Scientist: The target is methionine aminopeptidase from Mycoplasmoidaceae, with this sequence: MVIVKTEKDIAAIKEAVRIWKIAREAIYKQAKAGVSLKELDLLAKEVIEANGGIAAFHNYLGFKGHICISVNECVIHGVPTDYVLKDGDKVTFDVGVKYDNHYCDAAFTIIINNSNVEALKISEICKKSIDEAVAIIKPKVTTHAISNAIQKFIEKNGYFVLRDFAGHGCGNEIHEDPLIPNYRSLLYRNVTLEENMVICIEPMILSGSNAYYIDPNDQWSVKSKNHQMTCHWEHMILITKDGCEVLTD
The starting binder, a minibinder of 94 residues, is: MAVRMTLADVLQFVRENPDKYANPRDRAALERLFEKHPDALRVDYSASDPRGREAARGLLALMEDILARSDEYTAESQEVFREVRDKAARFLAQ

Predicted complex (target, then binder):
Amino acid sequence: MVIVKTEKDIAAIKEAVRIWKIAREAIYKQAKAGVSLKELDLLAKEVIEANGGIAAFHNYLGFKGHICISVNECVIHGVPTDYVLKDGDKVTFDVGVKYDNHYCDAAFTIIINNSNVEALKISEICKKSIDEAVAIIKPKVTTHAISNAIQKFIEKNGYFVLRDFAGHGCGNEIHEDPLIPNYRSLLYRNVTLEENMVICIEPMILSGSNAYYIDPNDQWSVKSKNHQMTCHWEHMILITKDGCEVLTD
Amino acid sequence: MAVRMTLADVLQFVRENPDKYANPRDRAALERLFEKHPDALRVDYSASDPRGREAARGLLALMEDILARSDEYTAESQEVFREVRDKAARFLAQ
Repeated sequence: MVIVKTEKDIAAIKEAVRIWKIAREAIYKQAKAGVSLKELDLLAKEVIEANGGIAAFHNYLGFKGHICISVNECVIHGVPTDYVLKDGDKVTFDVGVKYDNHYCDAAFTIIINNSNVEALKISEICKKSIDEAVAIIKPKVTTHAISNAIQKFIEKNGYFVLRDFAGHGCGNEIHEDPLIPNYRSLLYRNVTLEENMVICIEPMILSGSNAYYIDPNDQWSVKSKNHQMTCHWEHMILITKDGCEVLTD
Repeated sequence: MAVRMTLADVLQFVRENPDKYANPRDRAALERLFEKHPDALRVDYSASDPRGREAARGLLALMEDILARSDEYTAESQEVFREVRDKAARFLAQ
């Protein structure tokens, strides 16, 4: 059952978003060559807590980090390790904030020192695929239409969709209906959007093929099988009367 | 944080779409497969778990058999079977 948010829900969600943006800014300032993923994970936890939130992913479904940090061939759900960032790394930070029993869930990608043309290109395409979805999102648009728009843009640009993972509804829980795959899937319901729904659009894209594996050592980190570059972006989007608001812009 | 879409999702799809899907024989074969592999309904099989791998091998084989006879089915059903086949294949390729 899809959750249409009340005004009170939206206000609490927007406060979670405010805290998320503070964490994003802190991470952006500190994520540079020489910094470890564990340092950035701890930073995110401390900033979120100092601002009245809780790092929502910690112990969620057994995840042990406070945020997901996914480097290069790791597309999503990277467990923070002692890995030290270096120039040219693609690093995606996926951050969940709980505030007043409400949630923000969004991700952003940095190319360290902007020194990797391949990584800059895949990140640009990944981010722009969200713009394709945003351009059509309004009441009465369907999840299949969104999935198709994302898929077509990504594939036209020569990249591959991670197919076994999906975007979702969000706000009162981390994961809610509807599921929003990044390709047009017939296995999942075609849900019609309504005003005051809140959804996460999160393209997850791979180079060369869509083959992946989940790291057997941590059971979370999703990595390209060919070890080539990947990217993930995610925005939390509120459906409005005549369009949408990108809450995490 | 993305939601993982699992092999168990296929069984739920079959249960929710009986009229739209496989003929009675092929639907029954799919349901028997998941009864033989009750842990296949769990969301988080690792790719190295032999129970998940055996279930995925069975699903792949069933889909390939159905697709070898796919002219008995609509284009939409064929697309569904290909999607299920590909999902099982991706699990095994991990």
Every structure and outcome we discuss is computed by a structure prediction model; no assay has measured any of it. The first round makes four changes to the binder: D9Q + E79I + V80A + A93V. D9, on helix 1, only grazes the target's Y188. On helix 5, E79 and V80 both lie against L186, and A93 gives a backbone hydrogen bond to K225. Assess whether this set damages binding to the target.

Colleague: It does; predicted binding suffers badly, and the starting design remains the incumbent. A80 still reaches L186, but I79 and Q9 hold nothing steadily, and V93 loses the bond to K225. Isoleucine also gives up glutamate's charge close to the target's R184, which may hurt, though four changes together can't be separated.

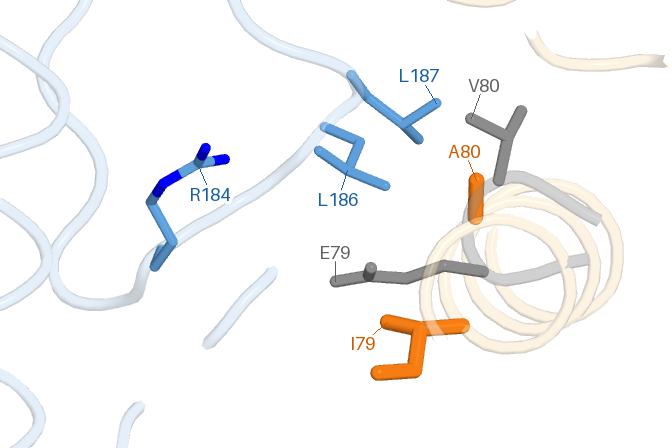
Close-up of V80A and E79I, with the old side chains in gray, the new ones in orange and the target's R184, L186 and L187 in blue. In every panel, a dashed line is a polar contact in that particular model; the text counts only contacts that most of the models share.

Scientist: Next, on the starting design again: R4M + T6S + D9N + E76R. R4, in the binder's first loop, rests on the target's F165 and I214. T6 touches nothing, D9 grazes Y188, and E76 on helix 5 just reaches L186. Suppose all four were present. Would this binder become a poorer binder of the target?

Colleague: Yes, a much poorer one by prediction, so the incumbent stays. M4 keeps F165 but loses I214. R76 packs against L186, yet it brings a positive charge near the target's own R184, and that repulsion is a plausible part of the loss. Nearby, E83 loses some of its contacts with S185 and L186. The round can't say which change matters most.

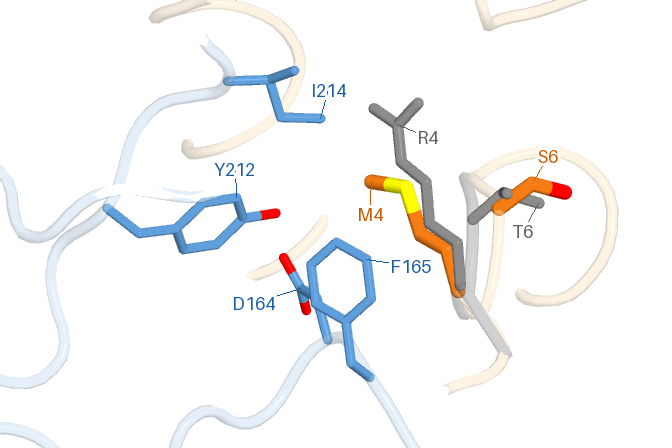
Close-up of R4M and T6S near the target's D164, F165, Y212 and I214.

Scientist: Now a single change, E83D. E83 sits mid-interface on helix 5, where its side chain hydrogen-bonds to the target's Y183, S185 and the backbone of L186, and also packs on L187. Does E83D render the binder less effective at binding the target?

Colleague: No; it is predicted to be about equally effective, and the incumbent is unchanged. D83 keeps the hydrogen bonds to Y183 and S185 and loses the one to L186's backbone. Aspartate is the same acid on a shorter arm, which probably explains why most of the network survives.

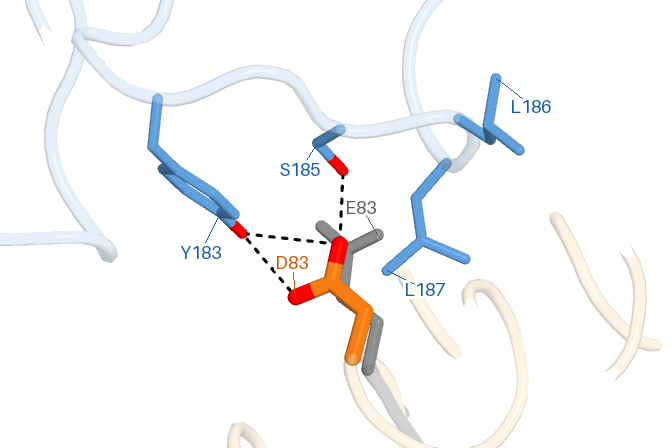
Close-up of E83D with the target's Y183, S185, L186 and L187.

Scientist: The next round is M1P + N23K + S70A + D71E. M1, at the tip of the first loop, is buried among the target's F57, Y60, H77, H175 and W220, while its backbone bonds to D94, D105, H168, H175 and E234. N23, S70 and D71 touch nothing. Can this set be regarded as beneficial for engagement of the target?

Colleague: No, it is inconsequential by prediction, and the incumbent stands. That is surprising, because P1 loses Y60 and W220 as well as the backbone bonds to D94, D105 and E234. It keeps F57, H77, H168 and H175. The contacts don't explain why so much can go at so little predicted cost.

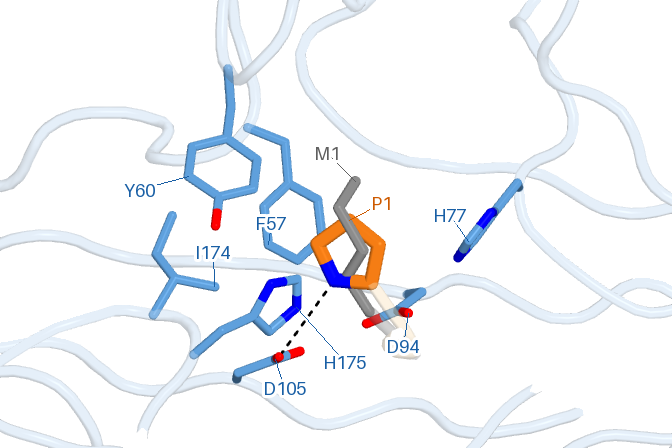
Close-up of M1P with the target's F57, Y60, H77, D94, D105, I174 and H175.

Scientist: Then E79K + E83R + A93S + Q94L, all toward the binder's C-terminal end. E79 packs on L186, and E83 holds Y183, S185 and L186. A93 bonds to K225 through its backbone, and Q94 hydrogen-bonds to Y212, packs on Y213 and also reaches K225 by its backbone. Assess whether these changes damage binding.

Colleague: They do; predicted binding suffers heavily, and the incumbent stays. The model finds no placement worth trusting, so the new contacts can't be read. Two acids become bases beside a stretch containing the target's R184, so charge repulsion is a reasonable suspect, but A93S and Q94L came along too.

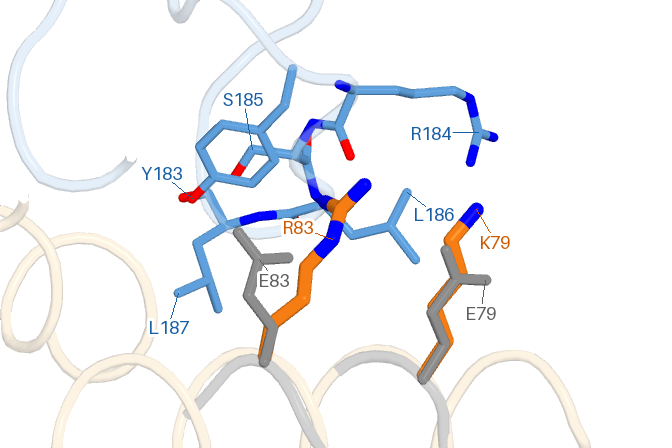
Close-up of E83R and E79K, laid onto the earlier design's pose, with the target's Y183, R184, S185, L186 and L187.

Scientist: Another set of four: A2I + F13L + E79Y + A93G. A2, in the first loop, packs on the target's F165 and M204 and makes backbone bonds to H77 and E202. F13 on helix 1 lies on L187, E79 on L186, and A93 bonds to K225. Suppose they were all present. Would this be a poorer binder?

Colleague: Yes, a far poorer one, as modelled, and the incumbent is kept. Again there is no reliable pose to read. Isoleucine is much bulkier than alanine and may not fit where A2 sits, but the other three changes could be just as responsible.

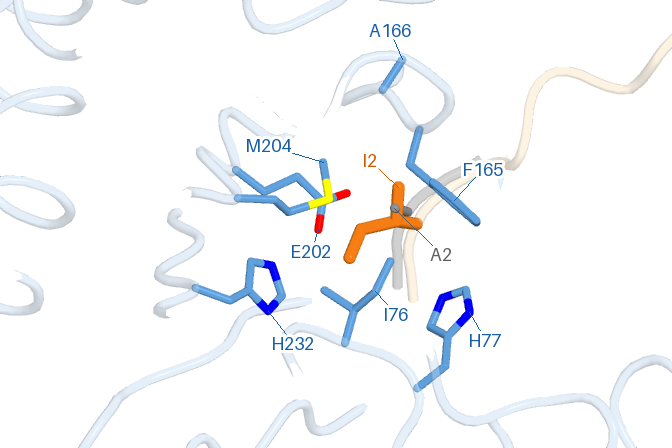
Close-up of A2I with the target's I76, H77, F165, A166, E202, M204 and H232.

Scientist: Back to position 1, alone this time: M1F, replacing that buried methionine. Does it render the binder less effective?

Colleague: No; the prediction calls it equally effective, so the incumbent doesn't move. F1 keeps every contact M1 had, backbone bonds included, and adds the target's F63 and C68. Phenylalanine is large and greasy like methionine, and aromatic besides, which probably suits a pocket lined with F57, Y60 and W220. The extra contacts bring no predicted gain.

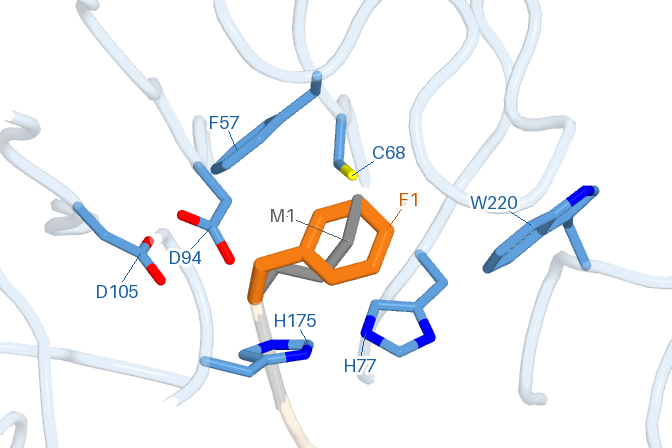
Close-up of M1F with the target's F57, C68, H77, D94, D105, H175 and W220.

Scientist: Now R4I + D9T + F13Y + E83M. R4 rests on F165 and I214, D9 grazes Y188, F13 lies on L187, and E83 hydrogen-bonds to Y183, S185 and L186. Can this set be regarded as beneficial for engagement?

Colleague: No, it is strongly detrimental by prediction, and the incumbent stays. One piece looks good on paper: Y13 gains a hydrogen bond to L186's backbone. But M83 is left only packing on Y183 and L187, and Q94 and A93 lose their bonds to Y212 and K225. Methionine can't replace glutamate's charge or its hydrogen bonds, which likely contributes.

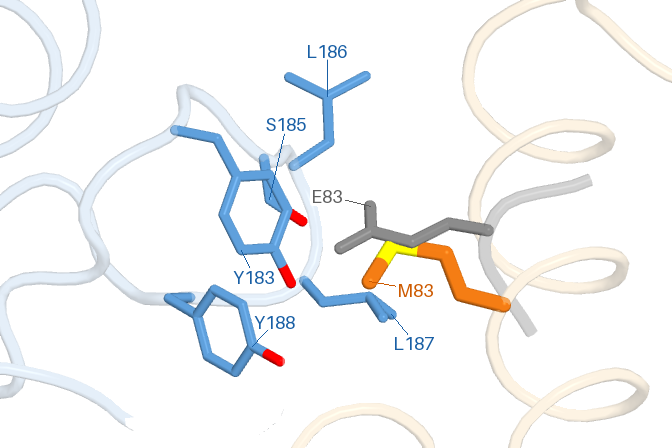
Close-up of E83M with the target's Y183, S185, L186, L187 and Y188.

Scientist: Position 9 keeps turning up in mixed sets. Here it is alone: D9L, where the aspartate only grazes Y188. Assess whether D9L damages binding.

Colleague: It does; binding is predicted to be plainly worse, and the incumbent holds. L9 has no steady contact, but D9 barely had one to lose, so the contacts don't explain the drop. Swapping a charged side chain for a greasy one may matter to the binder itself.

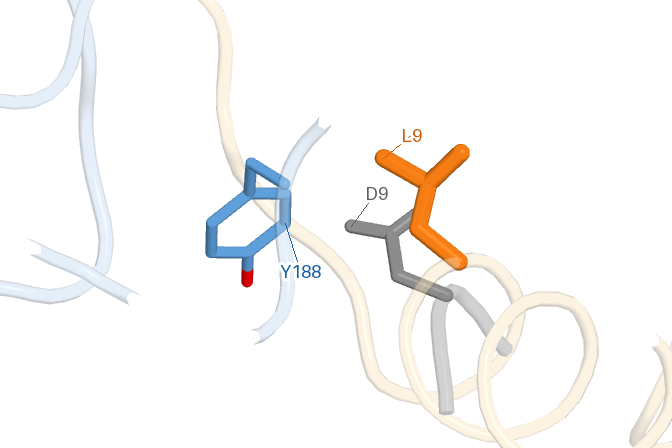
Close-up of D9L with the target's Y188.

Scientist: Next is M1P + D9E + S46P + K87R. M1 fills its pocket and D9 grazes Y188. S46, in a loop, brushes Q219, and K87 on helix 5 forms a salt bridge with the target's D164. Suppose these were present. Would this become a poorer binder?

Colleague: Yes, a poorer one in the model's estimate, so the incumbent remains. R87 keeps the salt bridge, as expected from a like charge, and P46 still brushes Q219. P1 loses the same contacts as before, yet M1P sat in a set that came out level earlier. Suspicion shifts to the other changes or their combination, but nothing here isolates one.

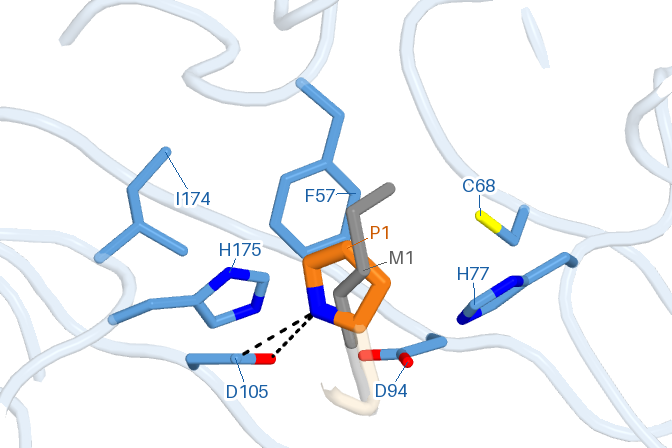
Close-up of M1P with the target's F57, C68, H77, D94, D105, I174 and H175.

Scientist: A single change on helix 5: V84M, where the valine packs on the target's L187. Does it render the binder less effective?

Colleague: No; it is expected to be equally effective, and the incumbent is unchanged. M84 packs on L187 just as V84 did. One greasy side chain replaces another, so a level result makes sense.

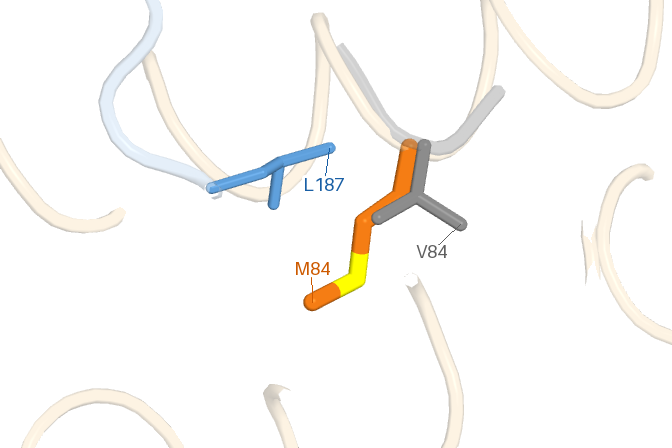
Close-up of V84M with the target's L187.

Scientist: Then A2G + D9A + S46Y + E83I. A2 packs on F165 and M204 and bonds to H77 and E202, D9 grazes Y188, S46 brushes Q219, and E83 holds Y183, S185 and L186. Can this be regarded as beneficial for engagement?

Colleague: No, it is predicted to be severely detrimental, and the incumbent stays. The model gives no dependable pose, so there are no new contacts to discuss. Isoleucine at 83 can't make glutamate's hydrogen bonds, which may be part of it, but four changes share the blame.

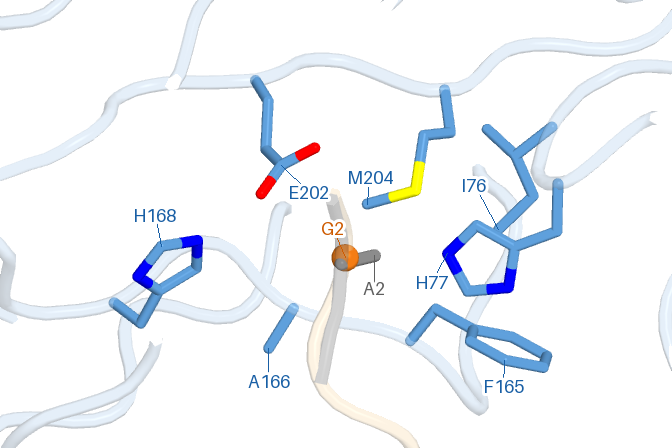
Close-up of A2G with the target's I76, H77, F165, A166, H168, E202 and M204.

Scientist: Now Q12R on helix 1, where the glutamine touches nothing on the target. Assess whether it damages binding.

Colleague: It doesn't; predicted binding improves, and the design with Q12R becomes the incumbent. R12 touches nothing either. Elsewhere, M5 shifts its packing toward L187, and K87 and R90 pack on D164. The contacts don't show how R12 would cause that, so the reason stays open.

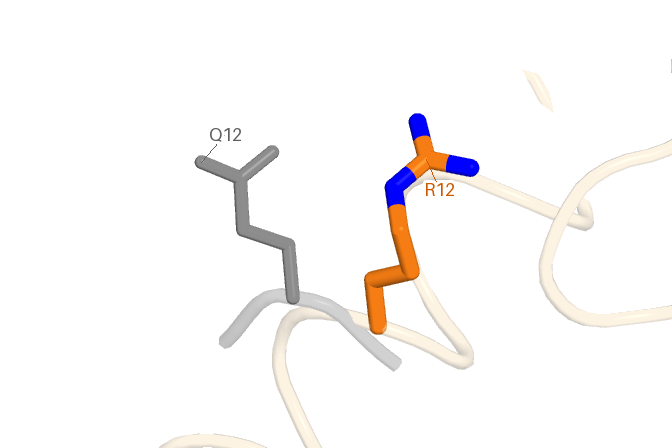
Close-up of Q12R, where no target residue is close enough to be drawn.

Scientist: So Q12R is carried forward. On top of it comes R4Q alone, at the loop residue that rests on F165 and I214. Suppose R4Q were present. Would this be a poorer binder?

Colleague: No, about as good as before, by prediction, so the incumbent keeps R4. Q4 still packs on F165 but loses I214. The arginine had no acidic partner among its contacts, so giving up its charge probably costs little.

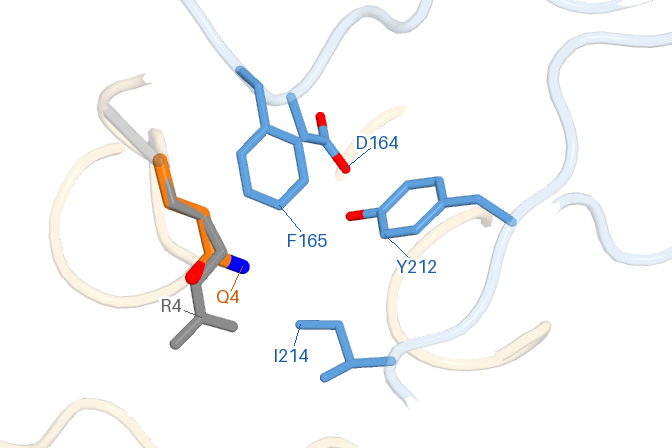
Close-up of R4Q with the target's D164, F165, Y212 and I214.

Scientist: The same incumbent now takes R4Q + E16K + L62I + A75P. R4 is as described; E16 on helix 1, L62 on helix 4 and A75 on helix 5 touch nothing. Does this set render the binder less effective?

Colleague: No, more effective, as predicted, and it replaces the incumbent. Q4 again keeps only F165, while K16, I62 and P75 make no contact. K87 now packs on L187 as well as pairing with D164. R4Q alone was level, so the gain probably needs the other changes, but which of them is unresolved.

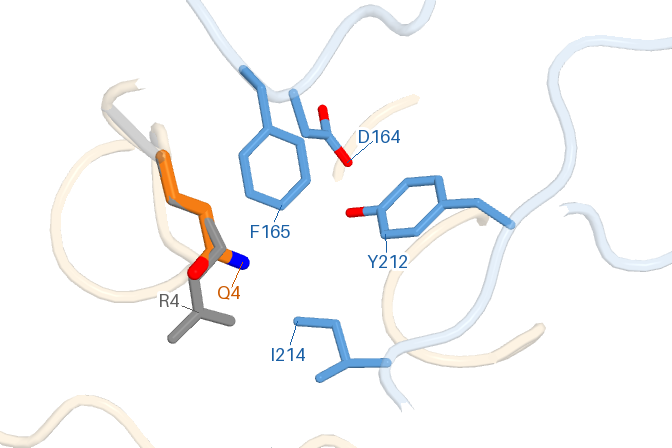
Close-up of R4Q, in the set with E16K, L62I and A75P, with the target's D164, F165, Y212 and I214.

Scientist: That was the last round. Where does the design end up?

Colleague: With the latest incumbent, which carries Q12R, R4Q, E16K, L62I and A75P and is predicted to bind better than the start. Its sequence is: MAVQMTLADVLRFVRKNPDKYANPRDRAALERLFEKHPDALRVDYSASDPRGREAARGLLAIMEDILARSDEYTPESQEVFREVRDKAARFLAQ

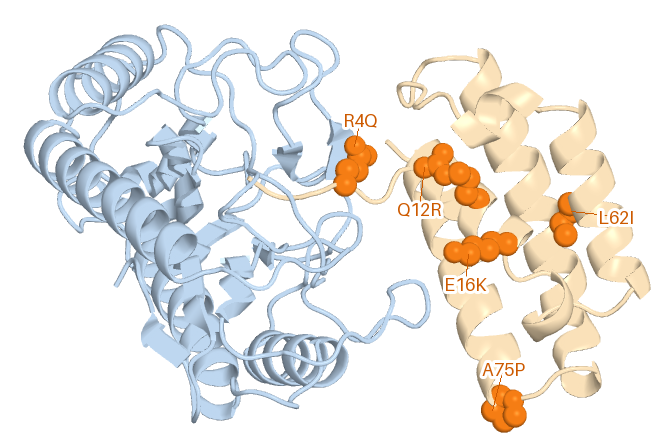
The whole final complex, target in pale blue and binder in pale orange, with the side chains that differ from the start shown as orange spheres.

Scientist: What does this target want from a binder?

Colleague: The predictions favor a first loop that reaches into the pocket around F57, Y60, H77, H175 and W220. Position 1 suits a large greasy side chain: methionine and phenylalanine come out level, and proline was tolerated in one set. A2 is best left small, since its isoleucine and glycine versions both sat in sets that fell badly, though never alone. Position 4 needs no charge.

On helix 5, position 83 wants an acid for Y183 and S185: aspartate holds level, while arginine, methionine and isoleucine appear only in sets that lose heavily. Keeping E79 acidic near R184 looks prudent, as does a base at 87 for D164. Position 84 needs only something greasy against L187. A93 and Q94, which hold K225 and Y212, are safest untouched, though no round tests either alone.

What to avoid is added positive charge near R184, and changes at D9: leucine alone is worse, and every set altering D9 falls too. Both predicted improvements include changes that never touch the target, so positions away from the interface deserve attention, even when the contacts can't say why.